DPH5 minibinder: variant notes

The target is DPH5 from Onchocercidae, possibly a single domain of the protein, and the binder is a minibinder.

Target sequence: MTCSEAAKQLLEIADRIAKDRMEPAYMPSTECVALARIGWNDQKIVFCSLKALCDVDMGPPLHSLIIPGDLHPMELDFLKSFPAS

Starting design: NPGKKVLRRWIVVLPSDDPDDPSFLMLIIDIDEDGDQSVRLYEVRNADERLVGEGPESPLEILRNYLQ

Predicted starting complex, target first:
């Protein structure tokens, strides 16, 4: 399971929740951090919307994905240095 | 606590490293307006979420209890 496949499933779940007139925990525009191979020389970090993440290739495992709650402005500026493309 | 507004939400997604496993875990960590934490753990398979853990315990305790 890759980050892009997980993002697609998360958006399917959110769409179903919204169609049932319930409040989803995230939406396509929600920004997230995709992580691959942290601590290895070929690590990859991407900060983008969940919608954009559906088309991102993070390469080999191990992958993880974080939707951050509160970000300090400096933390947000740091994450913006890792765009999808 | 259904009457409380969630002020902060962190979501951690742990995809399987097995290329043949289509599932992942989704950990939702909510902090409400009173500062109280609640954690939910879902198993997600084929865009179908199943609640497999929840409580006021730490995210690591919730995860550990499921994985043991």
């Amino acid at each position: 399971m890759t980050c892009s496949e997980a993002a697609k499933q998360l958006l399917e779940i959110a769409d179903r929740i919204a169609k049932d007139r319930m409040e989803p925990a995230y939406m396509p525009s929600t920004e997230c951090v995709a992580l691959a191979r942290i601590g290895w020389n070929d690590q990859k970090i991407v900060f983008c919307s969940l919608k954009a993440l559906c088309d991102v290739d993070m390469g080999p495992p191990l992958h993880s994905l974080i939707i951050p709650g509160d970000l300090h402005p400096m933390e947000l500026d740091f994450l913006k240095s890792f765009p999808a493309s | 606590n259904p009457g409380k507004k969630v002020l902060r939400r962190w979501i951690v997604v742990l995809p399987s490293d097995d290329p043949d496993d289509p599932s992942f875990l989704m950990l939702i960590i909510d902090i409400d307006e009173d500062g109280d934490q609640s954690v939910r753990l879902y198993e997600v398979r084929n865009a179908d979420e199943r609640l497999v853990g929840e409580g006021p315990e730490s995210p690591l305790e919730i995860l550990r209890n499921y994985l043991q």

Every structure and every binding outcome below is computed from models, not measured, so each effect is a prediction.

Variant 1. W10R/P15E/F24W/A47G is predicted to bind far worse than the parent sequence, here the starting design, which is kept. In the parent, binder Trp10 on the first strand covers target Ile66, Pro68 and Gly69, while Phe24 on the second strand sits against Met1, Ala6, Gln9 and Leu10. Pro15 only grazes His63, and Ala47 contacts Gln9 and Glu12. The variant has no reliable modelled pose, so its new contacts cannot be read. A charged Arg in place of Trp among nonpolar neighbours may contribute, but the four mutations are not separated.

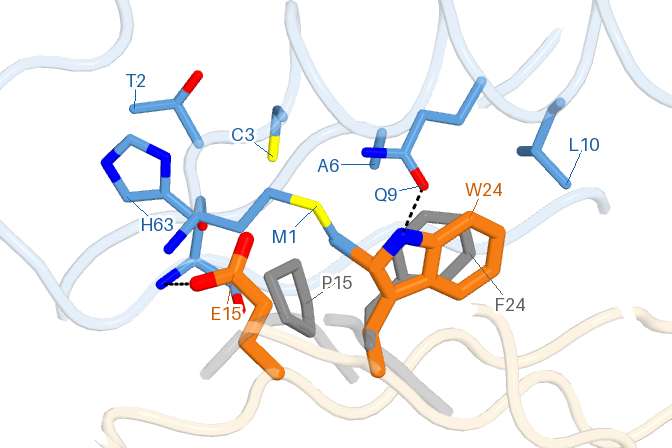
F24W and P15E, old side chains gray and new ones orange, near target Met1, Gln9, Leu10 and His63 in blue. These views use one predicted model apiece and draw its polar contacts as dashes; the text follows the consensus of the predictions, so the two can differ.

Variant 2. With V13T/S16G/A47G/E49D, the modelled interface deteriorates severely, and the parent sequence stays. Val13, on the first strand, pairs backbone to backbone with target Leu65 and also packs against it. Glu49, on the fourth strand, touches Ile13 and forms a salt bridge with Arg16. Ala47, in a loop, contacts Gln9 and Glu12, while Ser16 has no steady contact. No dependable pose remains. Thr is more polar than Val, which may suit Leu65 less well, though any of the four could be responsible.

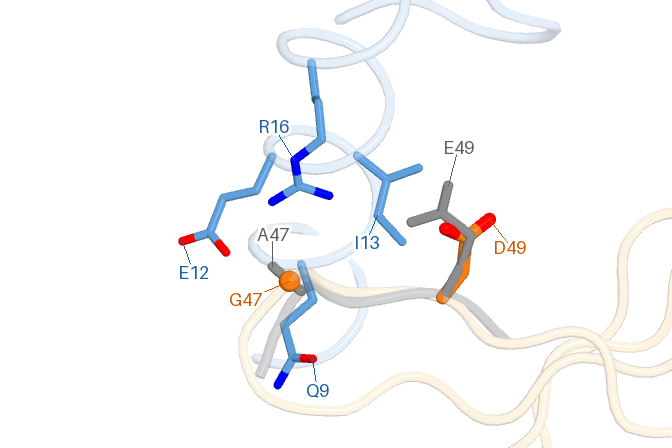
A47G and E49D near target Gln9, Glu12, Ile13 and Arg16.

Variant 3. The single mutation I11Q scores far below the parent sequence, which is retained. Ile11 lies in the middle of the first strand, where it packs against target Tyr26 and Ile67 and shares a backbone hydrogen bond with Ile67. With Gln, the model cannot settle on a pose. Since nothing else changes, the loss belongs to this position. A likely reason is that a polar side chain replaces a nonpolar one facing Ile67.

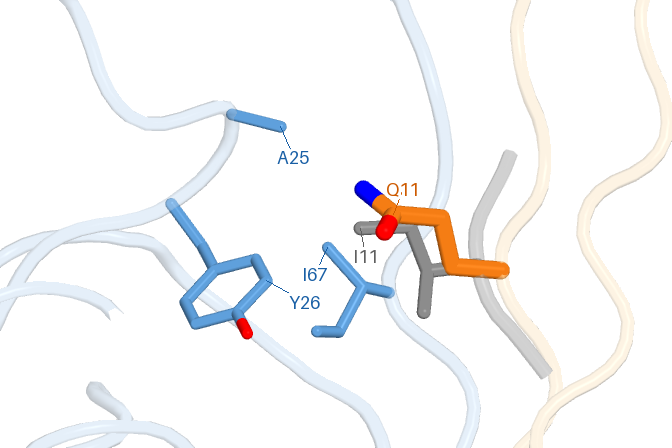
I11Q near target Ala25, Tyr26 and Ile67.

Variant 4. S16D/M26Q/N46G/E49Q is expected to hurt binding badly, so the parent sequence does not change. Met26 on the second strand packs against target Leu10, Asn46 uses its backbone to hydrogen-bond Gln9, and Glu49 pairs with Arg16. Ser16 makes no steady contact. The variant gives no trustworthy pose. Gln at position 49 removes the charge that attracts Arg16, and Gln at 26 is more polar than Met beside Leu10; either could matter, and the test cannot tell them apart.

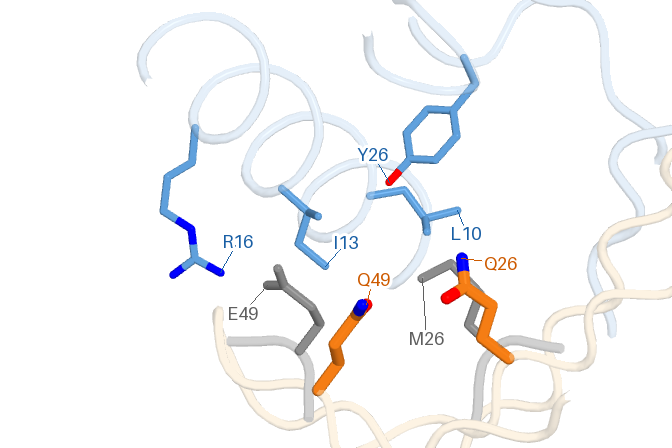
E49Q and M26Q near target Leu10, Ile13, Arg16 and Tyr26.

Variant 5. E49A leaves the predicted binding essentially unchanged, and the parent sequence is kept. Glu49 loses its salt bridge with target Arg16, and the small Ala has only marginal contact with Ile13. Elsewhere, the salt bridge between binder Arg8 and target Asp70 also disappears. The level result suggests that the charge pair at position 49 adds little to the predicted binding.

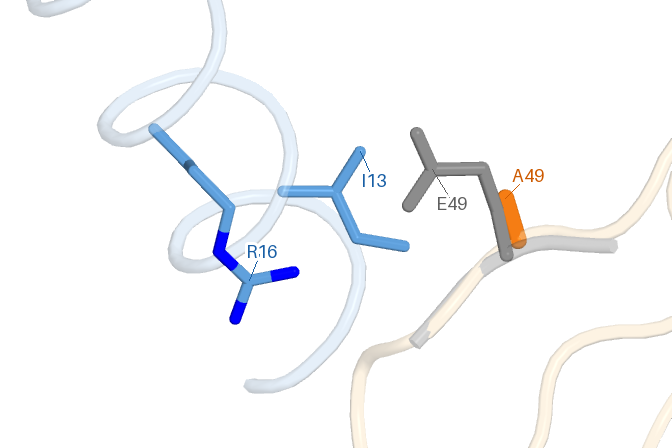
E49A near target Ile13 and Arg16.

Variant 6. I11V/V12I/V13R/D21I falls far below the parent sequence in predicted binding and is not carried forward. Ile11 and Val13 both pack on the target's strand, at Tyr26 and Ile67 and at Leu65 respectively, and both form backbone hydrogen bonds there. Val12 makes slight contact with Leu65, and Asp21 has no steady contact. The modelled pose is lost. Placing a charged Arg against nonpolar Leu65 is a plausible cause, but the other three mutations could share it.

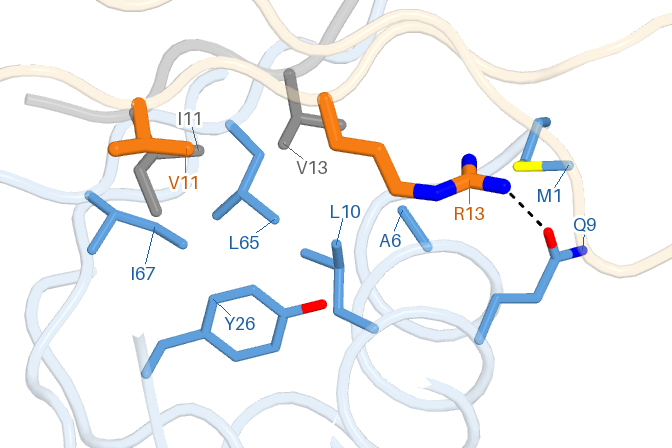
I11V and V13R near target Met1, Leu10, Tyr26, Leu65 and Ile67.

Variant 7. P15L improves the modelled interface and becomes the parent sequence. Position 15 is in a loop, where Pro just reaches target His63. Leu packs against Met1, Cys3 and His63, and nearby Asp17 gains contact with Pro61. The salt bridge from Glu49 to Arg16 is absent from this model. The gain probably reflects a larger nonpolar side chain covering more of the surface around Met1.

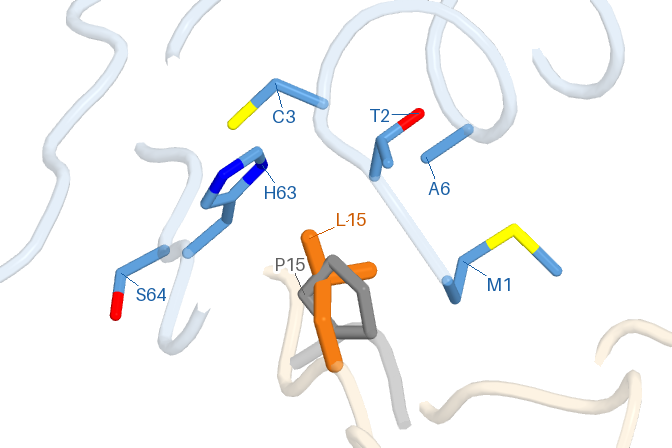
P15L near target Met1, Thr2, Cys3 and His63.

Variant 8. R9P is expected to help, and it replaces the parent sequence. In the loop before the first strand, Arg9 packs against target Ala25 and shares a backbone hydrogen bond with Gly69. Pro gives up that bond and makes only light contact with Ala25, Ile67, Pro68 and Gly69. Around it, Arg8 packs on Gly69 and its backbone hydrogen-bonds Asp70, while Glu49 again pairs with Arg16. A small nonpolar residue may simply suit these mostly nonpolar neighbours better than a charged one.

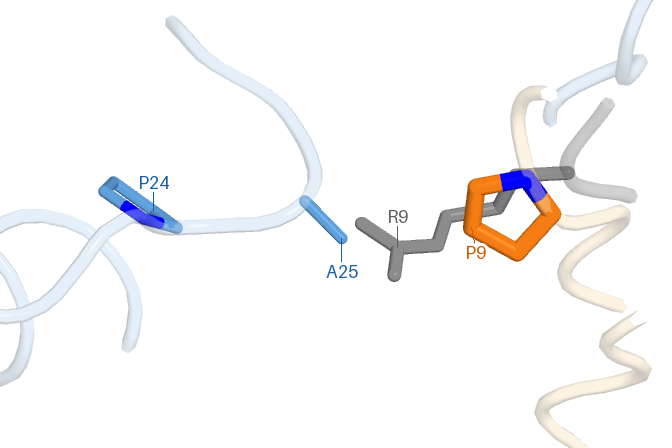
R9P near target Pro24 and Ala25.

Variant 9. D20N scores level with the parent sequence, which is unchanged. Residue 20 is in a loop and has no steady target contact as either Asp or Asn. Removing a charge that meets nothing on the target would be expected to matter little.

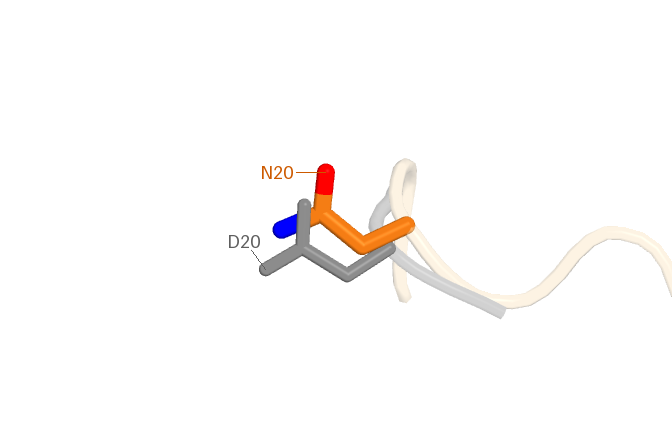
D20N, with no target residue close enough to be drawn.

Variant 10. D36E makes no real difference to the predicted binding, and the parent sequence stays in place. Residue 36 is on the third strand, away from the target, before and after the mutation. The backbone of Asn46 gains a hydrogen bond to target Gln9, without a visible benefit. Asp and Glu carry the same charge, which fits the flat result.

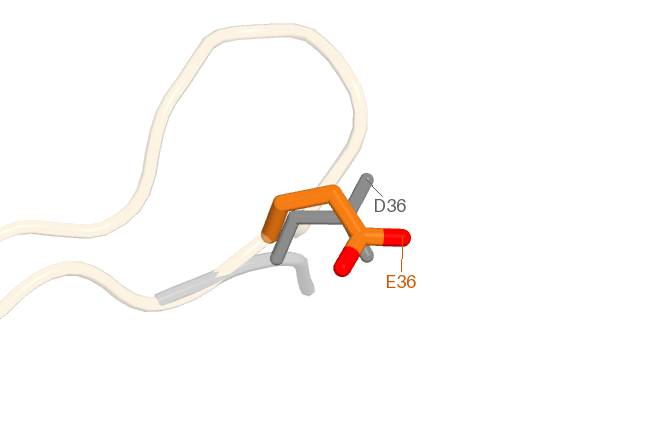
D36E, with no target residue close enough to be drawn.

Variant 11. R8Q/V13R/S16L/M26H is predicted to be far worse, and the parent sequence is retained. Arg8 packs on target Gly69 and Asp70, Val13 on Leu65 and Met26 on Leu10, while the backbone of Ser16 hydrogen-bonds that of Met1. None of this can be traced in the variant, which lacks a credible pose. Gln8 no longer offers a positive charge to Asp70, and Arg13 brings one to Leu65; both are possible causes, neither isolated.

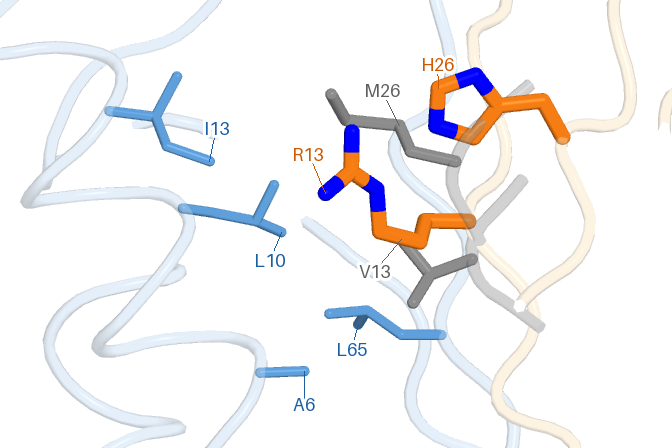
V13R and M26H near target Ala6, Leu10, Ile13 and Leu65.

Variant 12. L7R/P9R/W10F/E49V scores below the parent sequence and is dropped. Phe10 keeps contact with target Pro68 but loses Ile66, Gly69 and Leu71. Arg9 packs on Ala25, Arg7 stays marginal to Asp70, and Val49 holds Ile13 without the salt bridge to Arg16. Arg8 also loses its contacts with Gly69 and Asp70. Phe is aromatic but smaller than Trp, which may explain part of the loss; the four mutations remain entangled.

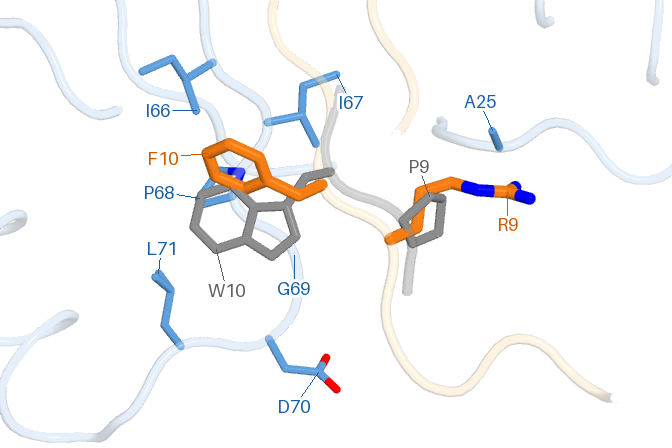
W10F and P9R near target Ala25, Ile66, Pro68, Gly69 and Leu71.

Variant 13. G3S/L15P/S16P/D20N improves the modelled interface and becomes the parent sequence. Pro15 packs on target Met1, Leu62 and His63, giving up the contacts Leu15 had with Thr2 and Cys3. Pro16 packs on Met1 in place of the backbone hydrogen bond from Ser16. Asn20 grazes Met1, Ser3 touches nothing, Asp17 leaves Pro61, and the Asn46 backbone bonds to Gln9. Nonpolar Pro16 against Met1 is a reasonable source of the gain, but the mutations were only tested together.

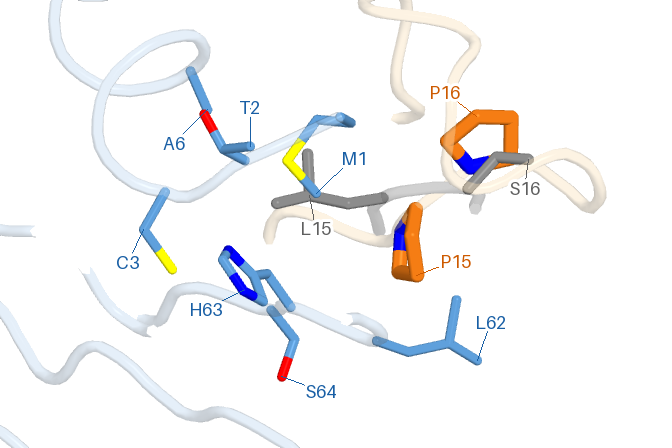
L15P and S16P near target Met1, Thr2, Cys3, Leu62 and His63.

Variant 14. R8I alone is expected to hurt binding severely, so the parent sequence stands. Arg8, in the loop leading to the first strand, packs on target Gly69, and its backbone hydrogen-bonds Asp70. Ile8 has no steady contact, and Pro15 also loses His63. The loss of a positive charge near negatively charged Asp70 is a likely factor.

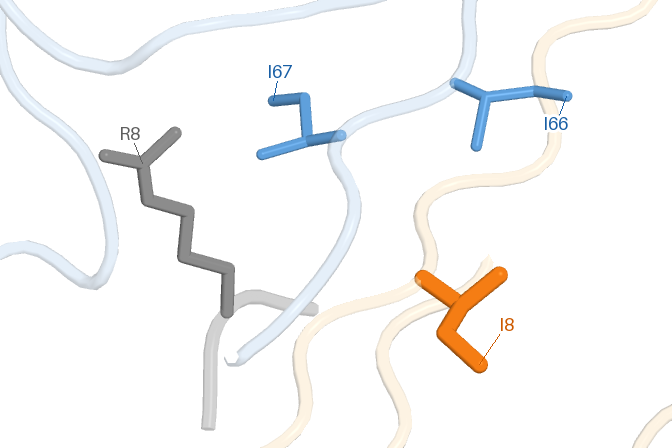
R8I, with the old binder laid onto the new pose, near target Ile66 and Ile67.

Variant 15. L7E scores about the same as the parent sequence, which is kept. Leu7, in the same loop, has only slight contact with target Asp70. Glu7 puts a second negative charge near that residue, which should be unfavourable, yet the prediction hardly responds. The contact may be too marginal to count.

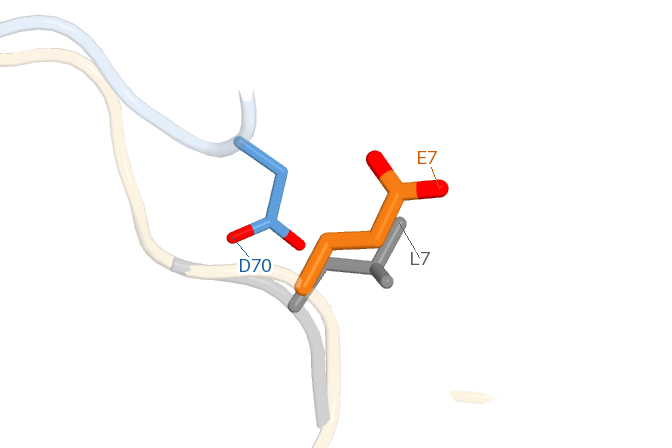
L7E near target Asp70.

Variant 16. P15L, made in a parent sequence that now has Pro16, lowers the predicted binding and is rejected. Leu15 packs on target Met1, Thr2, Cys3 and His63 but loses Leu62. Asp17 gains Leu62, and Met26 gains Leu10. These contacts do not explain the decline. The same mutation helps in variant 7, where residue 16 is Ser, so its effect appears to depend on the surrounding sequence.

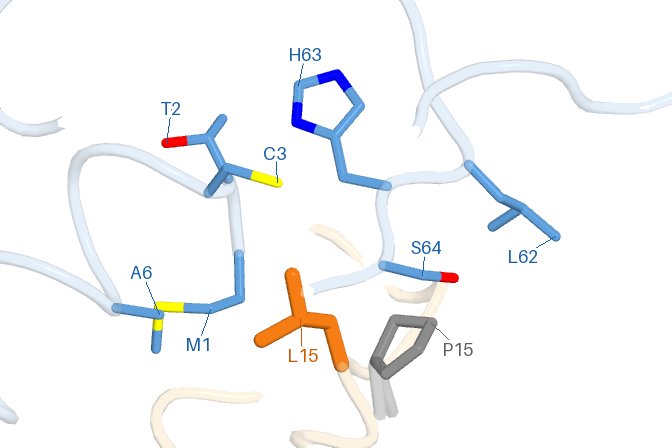
P15L near target Met1, Thr2, Cys3, Leu62 and His63.

Variant 17. With P9Q/N20D/I28A/E43D, the modelled interface deteriorates sharply, and the parent sequence remains. The whole pose shifts. Trp10 leaves target Ile66 and Pro68 for Ala25 and Tyr26, Arg8 loses Gly69, and Leu7 moves onto Asp70. Gln9 packs on Pro68, Asp20 loses its slight touch on Met1, and residues 28 and 43 contact nothing in either model. Polar Gln9 in a largely nonpolar spot may contribute, though the combination leaves this open.

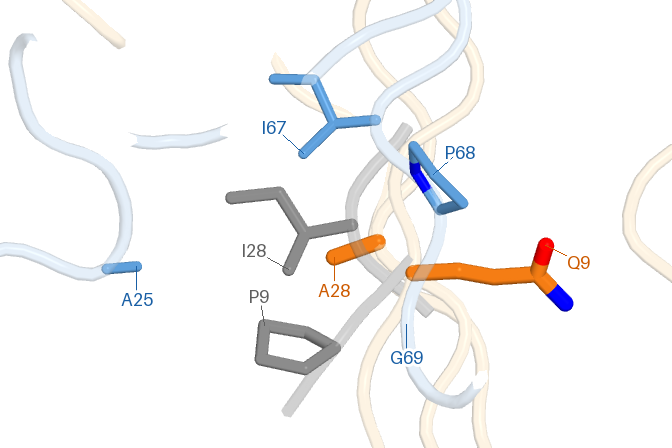
P9Q and I28A near target Ala25, Ile67, Pro68 and Gly69.

Variant 18. D18E/N20L/S23T/A47I scores below the parent sequence and is not adopted. Ile47 keeps the contacts of Ala47 with target Gln9 and Glu12, and the backbone hydrogen bonds to Gln9 and Arg16. Leu20 and Thr23 lose slight contacts with Met1, residue 18 touches nothing, and Val12 gains Ile66. The contacts do not account clearly for the drop.

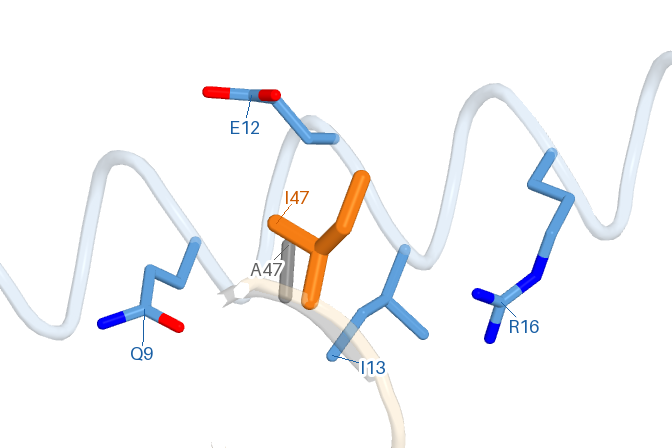
A47I near target Gln9, Glu12, Ile13 and Arg16.

The best design overall is variant 13. It differs from the starting design by G3S, R9P, S16P and D20N, with Pro15 restored, and is predicted to bind far better.

Final design: NPSKKVLRPWIVVLPPDDPNDPSFLMLIIDIDEDGDQSVRLYEVRNADERLVGEGPESPLEILRNYLQ

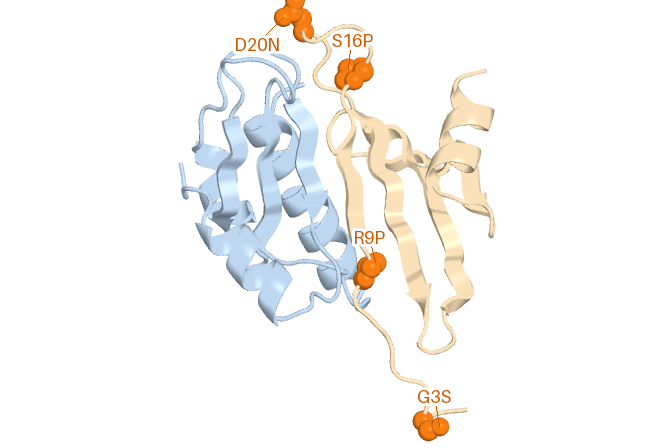
The whole final complex, target pale blue and binder pale orange, with side chains that differ from the start as orange spheres.

What this target wants from a binder, as far as the predictions go, is a nonpolar first strand with a positive charge just before it. Position 11 has the clearest case: Ile faces target Tyr26 and Ile67, and Gln alone is ruinous. Val13 against Leu65 and a large aromatic Trp10 over Ile66 and Pro68 look similarly important, but their replacements were tested only in combinations. Arg8, beside Asp70, should stay, since Ile alone is very costly.

At position 9, the predictions favor Pro over Arg. Around Met1 and His63, they favor nonpolar loop residues, with the choice at 15 tied to its neighbours: Leu helps beside Ser16, while Pro is better beside Pro16. Phe24 and Met26 suit the nonpolar patch near Leu10, though neither was tested alone.

Glu49 can pair with Arg16, but Ala does about as well. Ala47 is best left alone, with the caution that its changes always came with others. Positions 7, 20 and 36 tolerate the single mutations tried. The main things to avoid are polar or charged side chains facing the target's nonpolar strand, and the loss of positive charge near Asp70.